Mutating a nanobody against a C-type lectin domain

The starting design was a 125-residue nanobody that sat against a C-type lectin domain-containing protein from Archelosauria, using all three of its binding loops (CDRs) and a little of its framework. All structures and binding effects described here were computed, not measured. Residues are numbered sequentially along each chain.

Target sequence: CPMDWRLHGDKCYWVSREYKTWNESHSDCITRGSQLLVMQDREELEALQDLTQGRAQFWVGLSCPSPGKAWTWLDGSQLDPTPQLLVPRLAEGNSCGVVRGNRIHSQSCSSALQWICQRD

Starting nanobody: EVQLVESGGGVVQPGGSLRLSCAASGFTISDYTMYWYRQAAGIERELIAAISNIGLPAYVDSVKGRFTISRDNSENTMYLQMNSLRAEDTGLYYCARRNPHRWGRRLPRSSYYSWGQGTLVTVSS

The predicted pose of the binder on its target:
């Protein structure tokens, strides 16, 4: 892994100290030769709790353009919306995915949050 | 079947311009984040630009201001306009799509991306 990145499995992870919107966070990951995190399983979600200490909210590469549409990772895959994994979205408008604790939450994509980049 | 076909490479003098194309089939490019990578001889492929499914472009610092990524959804084609080319831009240019995953099933690293065959860009005087 590059300096200041953490290895877990076959990925390198970088956690921001800054706050940016989802779009700005994605662009920042690209400037680092990476992308916003696309999580593949619960083991990865649990590993991130150690990295982030389980308390803050972090942008991941997941978005939902409207309440009737599926939550979609940057790789085009859809997230299965089980209650154990995804906190249900209650408001209309476009929303982006955040990791907080052991679940994925939604936030307005224009909110300024920390984010996680991945590099393969 | 996902296919990506790059074209538009060639030989150009420093300061020149080229426009690369990536024709996609088997999927709709506007549903995915699409990437351009390049590979110089003896070096690992490096990311240079991406365009998100909502059309938001992003660039690494070494190409920012000189390269423009775009797409034409009606043609299912992505483009890379390269201006102010330098000798260090020489290499094989690939377009790529990250392959979708299934929750709980890890993909092997070799299956993370679908790649085109590449198109060669040579910048020399």
């Amino acid at each position: 892994c590059p300096m200041d990145w953490r290895l877990h499995g076959d990925k390198c992870y970088w956690v921001s100290r800054e706050y940016k919107t989802w779009n700005e966070s994605h662009s920042d990951c690209i400037t680092r030769g990476s992308q916003l995190l696309v999580m593949q399983d619960r083991e990865e979600l649990e590993a991130l709790q150690d990295l982030t200490q389980g308390r803050a909210q972090f942008w991941v590469g997941l978005s939902c353009p409207s309440p009737g549409k599926a939550w979609t990772w940057l790789d085009g895959s859809q997230l299965d919306p089980t209650p154990q994994l995804l906190v249900p979205r209650l408001a209309e408008g476009n929303s982006c995915g955040v990791v907080r604790g052991n679940r994925i939450h939604s936030q307005s994509c224009s909110s300024a949050l920390q984010w996680i980049c991945q590099r393969d | 079947e996902v296919q990506l076909v790059e074209s538009g490479g060639g030989v150009v003098q420093p300061g020149g311009s080229l426009r690369l194309s990536c024709a996609a089939s088997g999927f709709t490019i506007s549903d995915y984040t699409m990437y351009w990578y390049r590979q110089a001889a003896g070096i690992e492929r490096e990311l240079i630009a991406a365009i998100s499914n909502i059309g938001l472009p992003a660039y690494v610092d070494s190409v920012k201001g000189r390269f423009t990524i775009s797409r034409d959804n009606s043609e299912n084609t992505m483009y890379l306009q390269m201006n102010s080319l330098r000798a260090e831009d020489t290499g094989l240019y690939y377009c790529a799509r990250r392959n979708p995953h299934r929750w709980g099933r890890r993909l092997p690293r070799s299956s993370y991306y679908s790649w085109g065959q590449g198109t060669l860009v040579t910048v020399s005087s």

CDR3 made most of the contacts. Its H101 hydrogen-bonded to target D75, S77 and the M39 backbone, while W103 lay against target M39 to R42 and L85. The backbones of G104 and L107 bonded to target Q40, and R106 formed salt bridges with target D41 and E43. Binder R98, R109, Y112 and Y113 gathered around target D120. Elsewhere, binder L47, A50 and A58 covered I30 on a target helix, and binder Y35 bonded to target Q35. This design was the first baseline, the best design so far, on which each round of mutations was built.

In round 1, R109S was predicted to be tolerated. The arginine had bonded to the backbone of target D120, whereas the serine rested on target D10 and bonded to it through its own backbone. Binder Y112 and Y113 gained hydrogen bonds to target Q40 and Q35, perhaps compensating. Mutations that were merely tolerated were not carried forward.

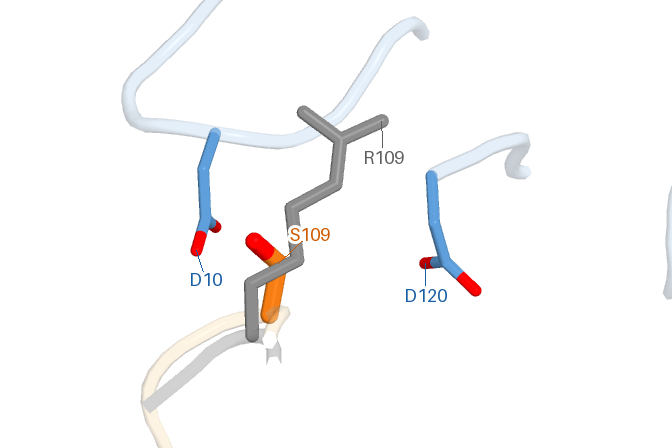
R109S near target D10 and D120, with the old side chain in gray, the new one in orange and target residues in blue. Here and below, any dashes link polar atoms that lie close in one sampled model; some don't hold up in repeat predictions, and the text doesn't count them.

Round 2 combined P100Y/W103Y/Y113H, which was predicted to be severely damaging. The original residues had contacted target S77, the M39 to R42 stretch with L85, and D120, respectively. The variant could not be placed reliably on the target, so no new contacts could explain the loss, and it was discarded.

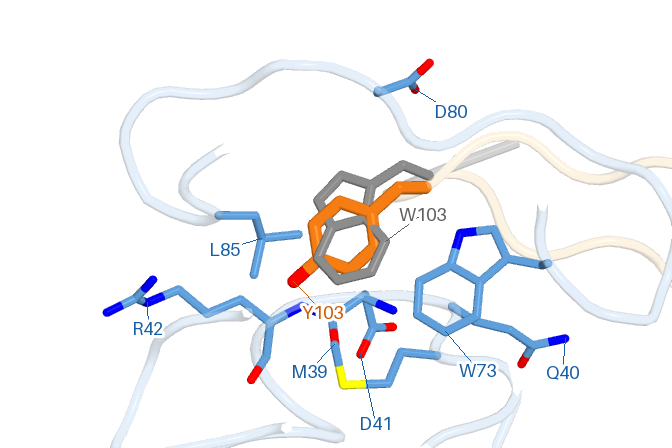
W103Y with target M39 to R42, W73, D80 and L85.

Y32R/H101N/L107S, in round 3, was predicted to be tolerated. R32 stayed against target D75 and G76 and added a bond to the D75 backbone. N101 preserved the bond to the target M39 backbone but lost the histidine's side-chain bonds to D75 and S77, while S107 let go of target Q40. A smaller polar residue could apparently do part of the histidine's job.

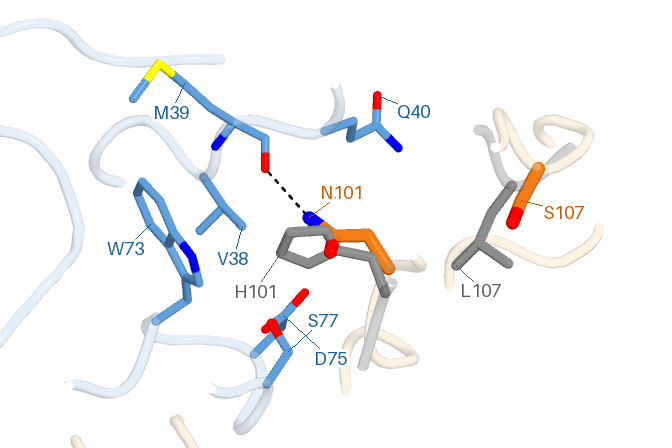
H101N and L107S with target M39, Q40, W73, D75 and S77.

The prediction for L56S/Y59S/R106Y in round 4 was neutral. S56 still touched target N23, and position 59 remained peripheral. Y106 gave up the salt bridges to target D41 and E43, while binder T33 and I54 gained contact with target L74 and W22. Those salt bridges may have contributed little, as is common for exposed ion pairs, or the new packing may have offset their loss.

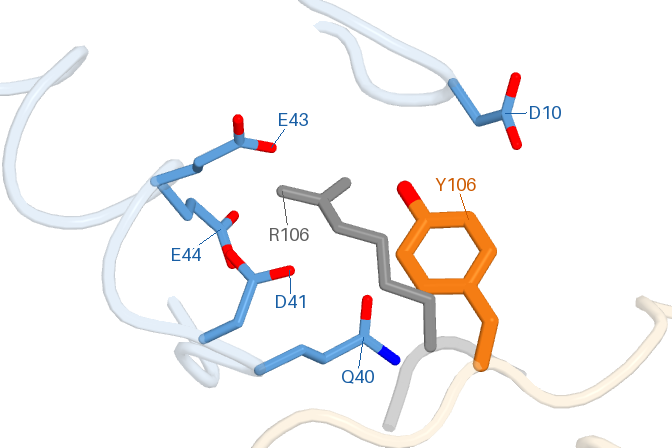
R106Y near target Q40, D41, E43 and E44.

Round 5 tested Y112F alone, and it was predicted to be tolerated. Removing the hydroxyl removed a hydrogen bond to target D10, while the ring stayed against target D120. That bond therefore seemed dispensable.

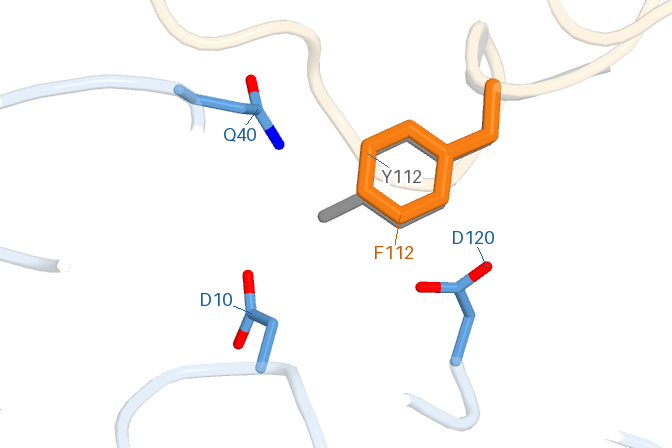
Y112F with target D10, Q40 and D120.

In round 6, D31F/L107G/Y112G was predicted to make little difference. F31 only grazed target G76, as the aspartate had. The glycines lost their positions' contacts with target Q40, D10 and D120, and binder R109 and Y113 also lost their bonds to D120. This suggested that even the ring of Y112 had been adding little.

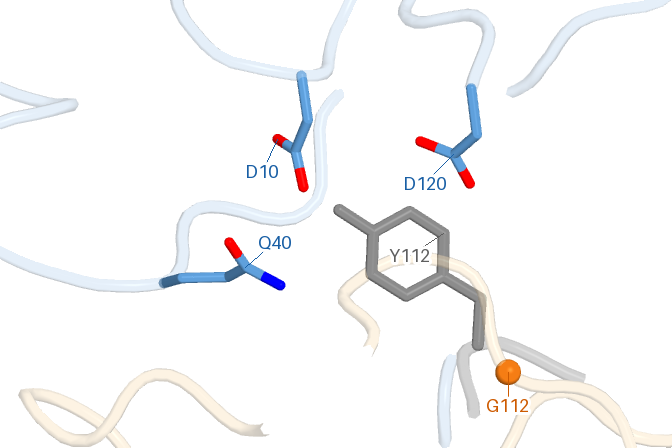
Y112G with target D10, Q40 and D120.

Round 7 introduced Y59H/W103F/R109Y, a set predicted to be tolerated. F103 retained most of the tryptophan's packing, though not that with target R42. Y109 leaned on target D120 instead of bonding to its backbone, and H59 stayed at the margin. In this setting, a smaller aromatic ring at 103 appeared sufficient.

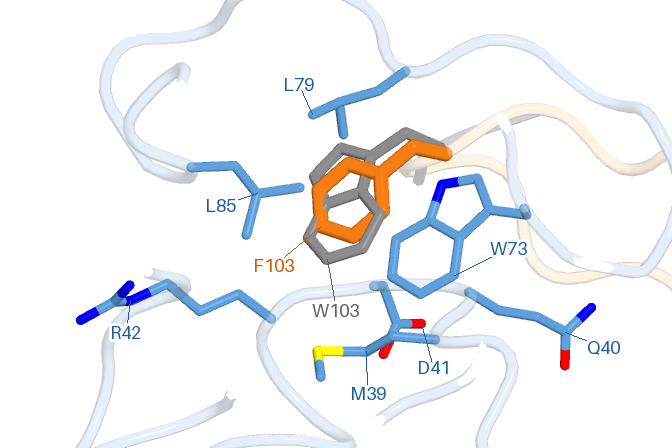
W103F with target M39 to R42, W73, L79 and L85.

R105L, the only mutation in round 8, was predicted to be neutral. The arginine had merely brushed target Q40, and the leucine made no lasting contact, consistent with a side chain outside the interface. The backbone bond from binder L107 to target Q40 disappeared without evident cost.

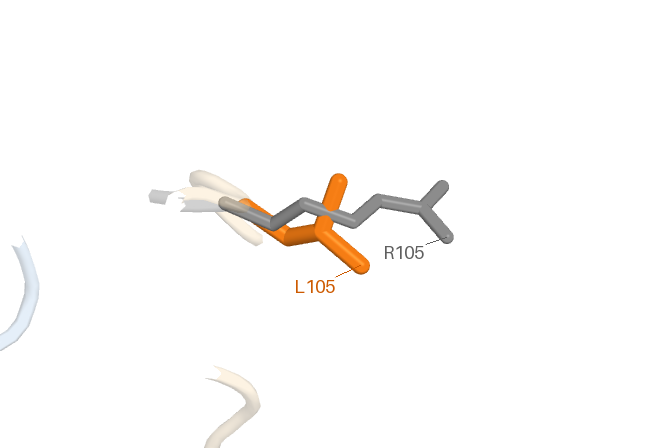
R105L, with no target residue near enough to be drawn.

In round 9, Y112R was predicted to be advantageous. Where the tyrosine had offered a hydrogen bond to target D10 and packing against D120, the arginine formed salt bridges with both. Binder Y113 also switched its hydrogen bond from target D120 to Q35. Since phenylalanine and glycine at 112 had appeared in neutral variants, the gain probably came from placing a long, positively charged side chain between two carboxylates. This variant became the baseline.

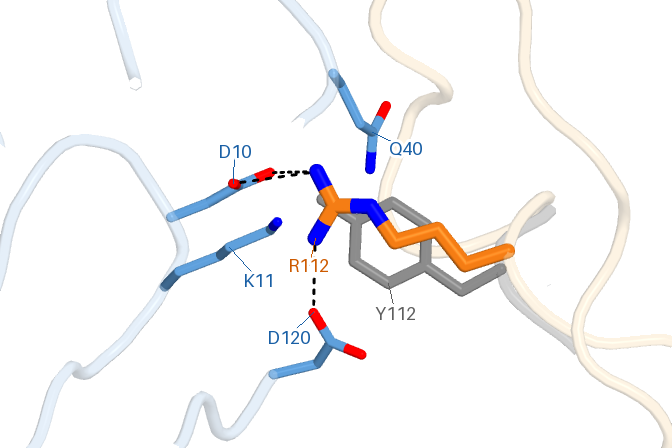
Y112R with target D10, K11, Q40 and D120.

D31S was predicted to be tolerated in round 10. The aspartate had no stable contact, and the serine scarcely reached target G76, so there was apparently little to gain or lose. The baseline stayed as it was.

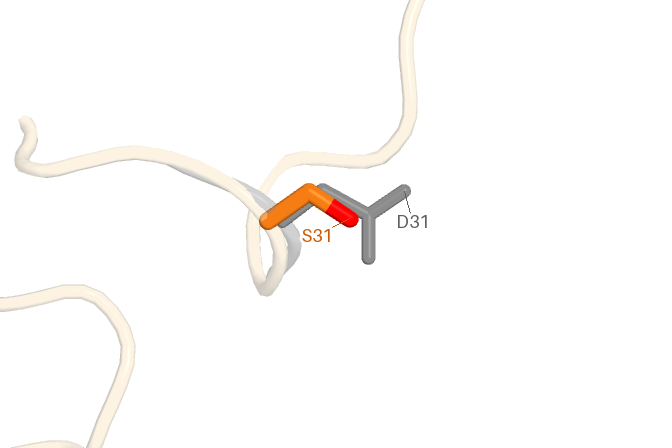
D31S, with no target residue close enough to show.

Round 11 brought N53F/R98Y/W103F, which was predicted to be damaging. F53 made new contact with target T72 and L74. Y98 exchanged a salt bridge with target D120 for packing on Q35 and V38 and a hydrogen bond to Q118. F103 lost the tryptophan's contact with target D80, and binder Y35 and Y113 lost contacts with target Q35. With gains and losses mixed, no single mutation could be blamed, and the set was dropped.

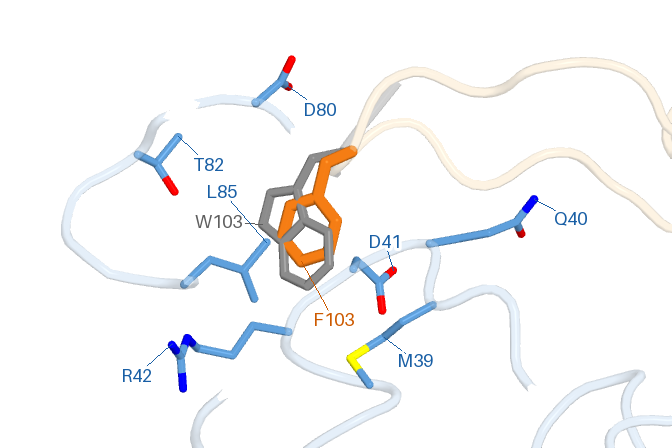
W103F with target M39 to R42, D80, T82 and L85.

For I29L/R98Y/W103F, in round 12, the predicted effect was severely damaging. Binder I29 had made no stable target contact, whereas R98 and W103 had both sat within the interface. No dependable model of the complex emerged, leaving the cause unresolved and the baseline unchanged.

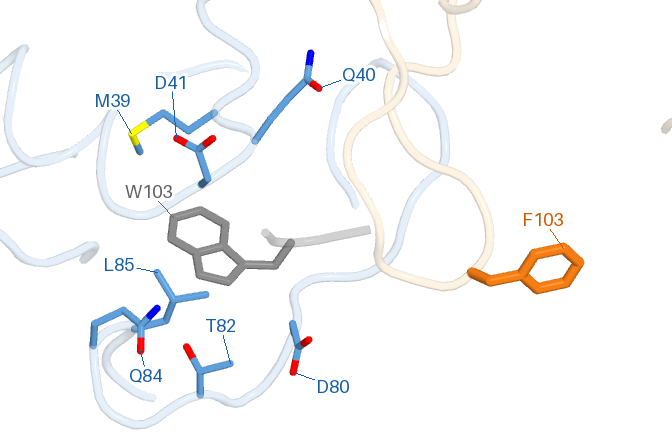
W103F, with the variant laid onto the earlier design's pose, near target M39, Q40, D41, D80 and L85.

Round 13 brought N53F/P57I/R98Y, which was predicted to be strongly advantageous. F53 packed against target T72 and L74, where the asparagine had made no lasting contact. R98 had paired with target D120 but had also sat near the like charge of target K11. Y98 removed that repulsion, lay against target Q35, V38, L74 and D75, and bonded to Q118. I57, like the proline, hardly touched target S27, but its neighbors I54 and L56 now reached target W22.

The two new rings plausibly buried the nonpolar surface around target L74 together. Both had also been present in the damaging round 11, however, so the difference lay in keeping W103, adding P57I, or both. Replacing the rigid proline may have let CDR2 settle against the target helix. All three mutations joined Y112R in the baseline.

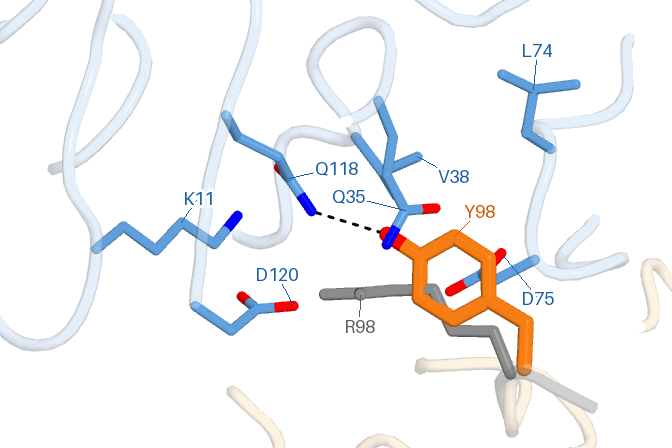
R98Y with target K11, Q35, V38, L74, D75, Q118 and D120.

In round 14, L107F was predicted to be severely damaging. The backbone bond to target Q40 survived, so the local contacts did not explain the result. Farther away, binder Y98 lost contact with target L74, and binder P100 with target G76. Serine and glycine at 107 had been tolerated in earlier combinations, suggesting that the bulky ring disturbed the shape of CDR3. Leucine was retained.

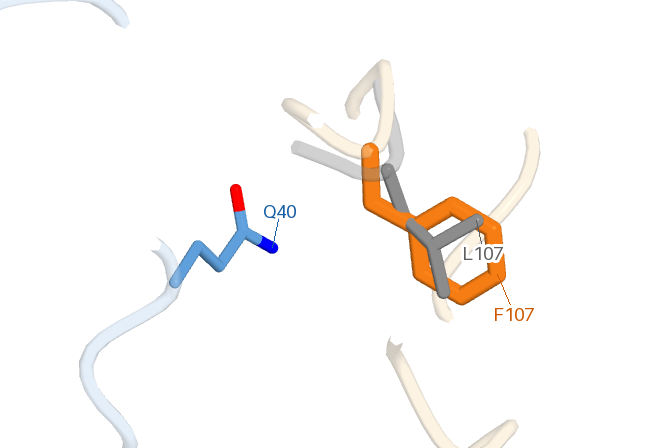
L107F beside target Q40.

F53N/W103F/R109S followed in round 15 and was predicted to be highly damaging. The restored N53 touched target L74 and bonded to the W73 backbone but no longer covered T72, and binder Y98 slipped off target L74. F103 contacted the same residues as the tryptophan, while S109 kept a backbone bond to target D10 but left D120. Poorer packing around L74 was a plausible cause, though it was not isolated. The set was rejected.

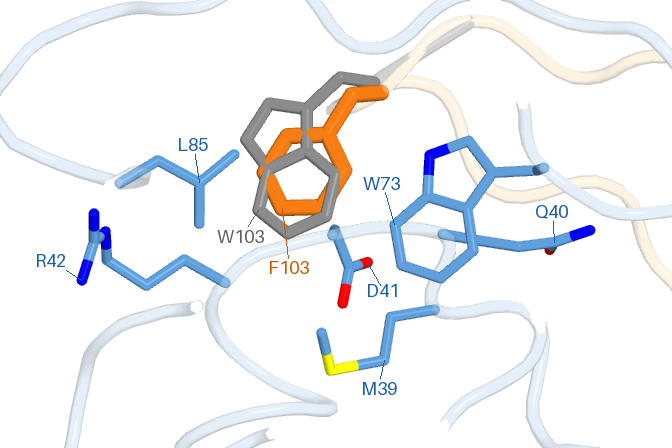
W103F with target M39 to R42, W73 and L85.

Round 16 tested Y98R/W103F/R109S, with a strongly damaging predicted effect. R98 regained the salt bridge to target D120, but returned to the vicinity of target K11 and lacked the tyrosine's contacts with V38, L74 and Q118. F103 and S109 behaved much as in round 15. Losing the tyrosine may have mattered, but the two mutations shared by these rounds could also have contributed, despite being tolerated earlier. The baseline was kept.

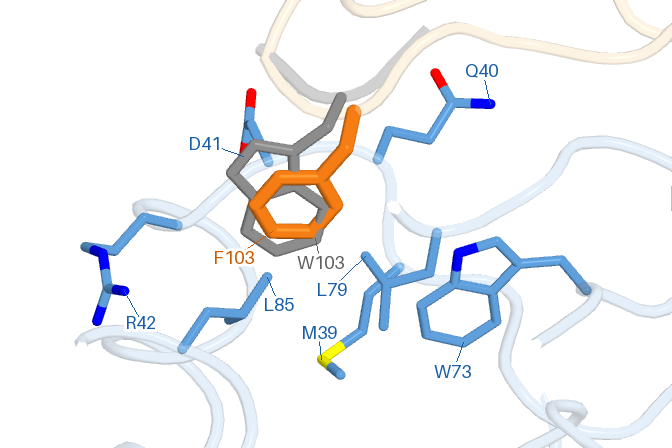
W103F beside target M39 to R42, W73, L79 and L85.

In round 17, Y35N/L56H/N99K was predicted to be severely damaging. The shorter N35 lost the tyrosine's hydrogen bond to target Q35. H56 stayed against target N23 and H26 but lost W22, and K99, like the asparagine, only skimmed target D75. Either lost contact could have mattered, and none of these mutations was kept.

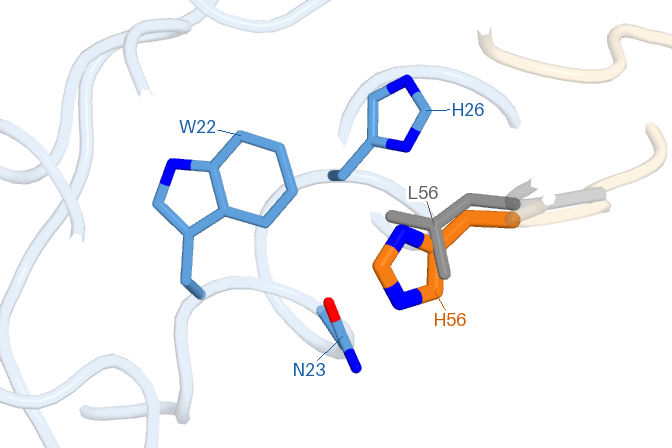
L56H with target W22, N23 and H26.

The best design overall was that of round 13, carrying N53F/P57I/R98Y/Y112R. Its interface was modelled with confidence, and its predicted binding was far better than that of the starting design.

Final nanobody: EVQLVESGGGVVQPGGSLRLSCAASGFTISDYTMYWYRQAAGIERELIAAISFIGLIAYVDSVKGRFTISRDNSENTMYLQMNSLRAEDTGLYYCARYNPHRWGRRLPRSSRYSWGQGTLVTVSS

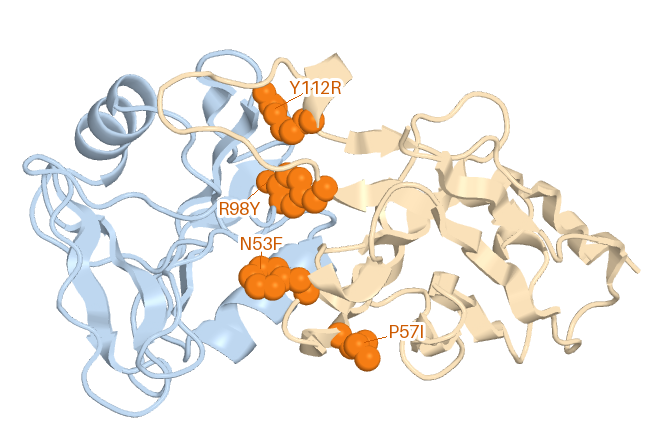
The final complex, with the target in pale blue, the binder in pale orange and side chains that differ from the start as orange spheres.

For this target, the predictions favored a positive side chain at binder position 112 to bridge target D10 and D120, the only gain traced to a single mutation. They also favored aromatic residues at 53 and 98 around target L74, with the hydroxyl of Y98 reaching target Q118, when accompanied by I57 and W103. The rest of the preferred interface comprised a hydrogen-bonding residue at 101, tyrosine at 35 facing target Q35, and nonpolar residues at 47, 50, 54, 56 and 58 along the target helix. Tryptophan was the safest choice at 103, since smaller rings appeared in one tolerated variant and several damaging ones.

Binder positions 31, 59, 105 and 106 looked permissive in the backgrounds tested. The predictions argued against phenylalanine at 107 and, less directly, against restoring arginine at 98 near target K11, shortening Y35, or placing polar residues at 53 and 56 once the packing around target L74 and W22 had formed.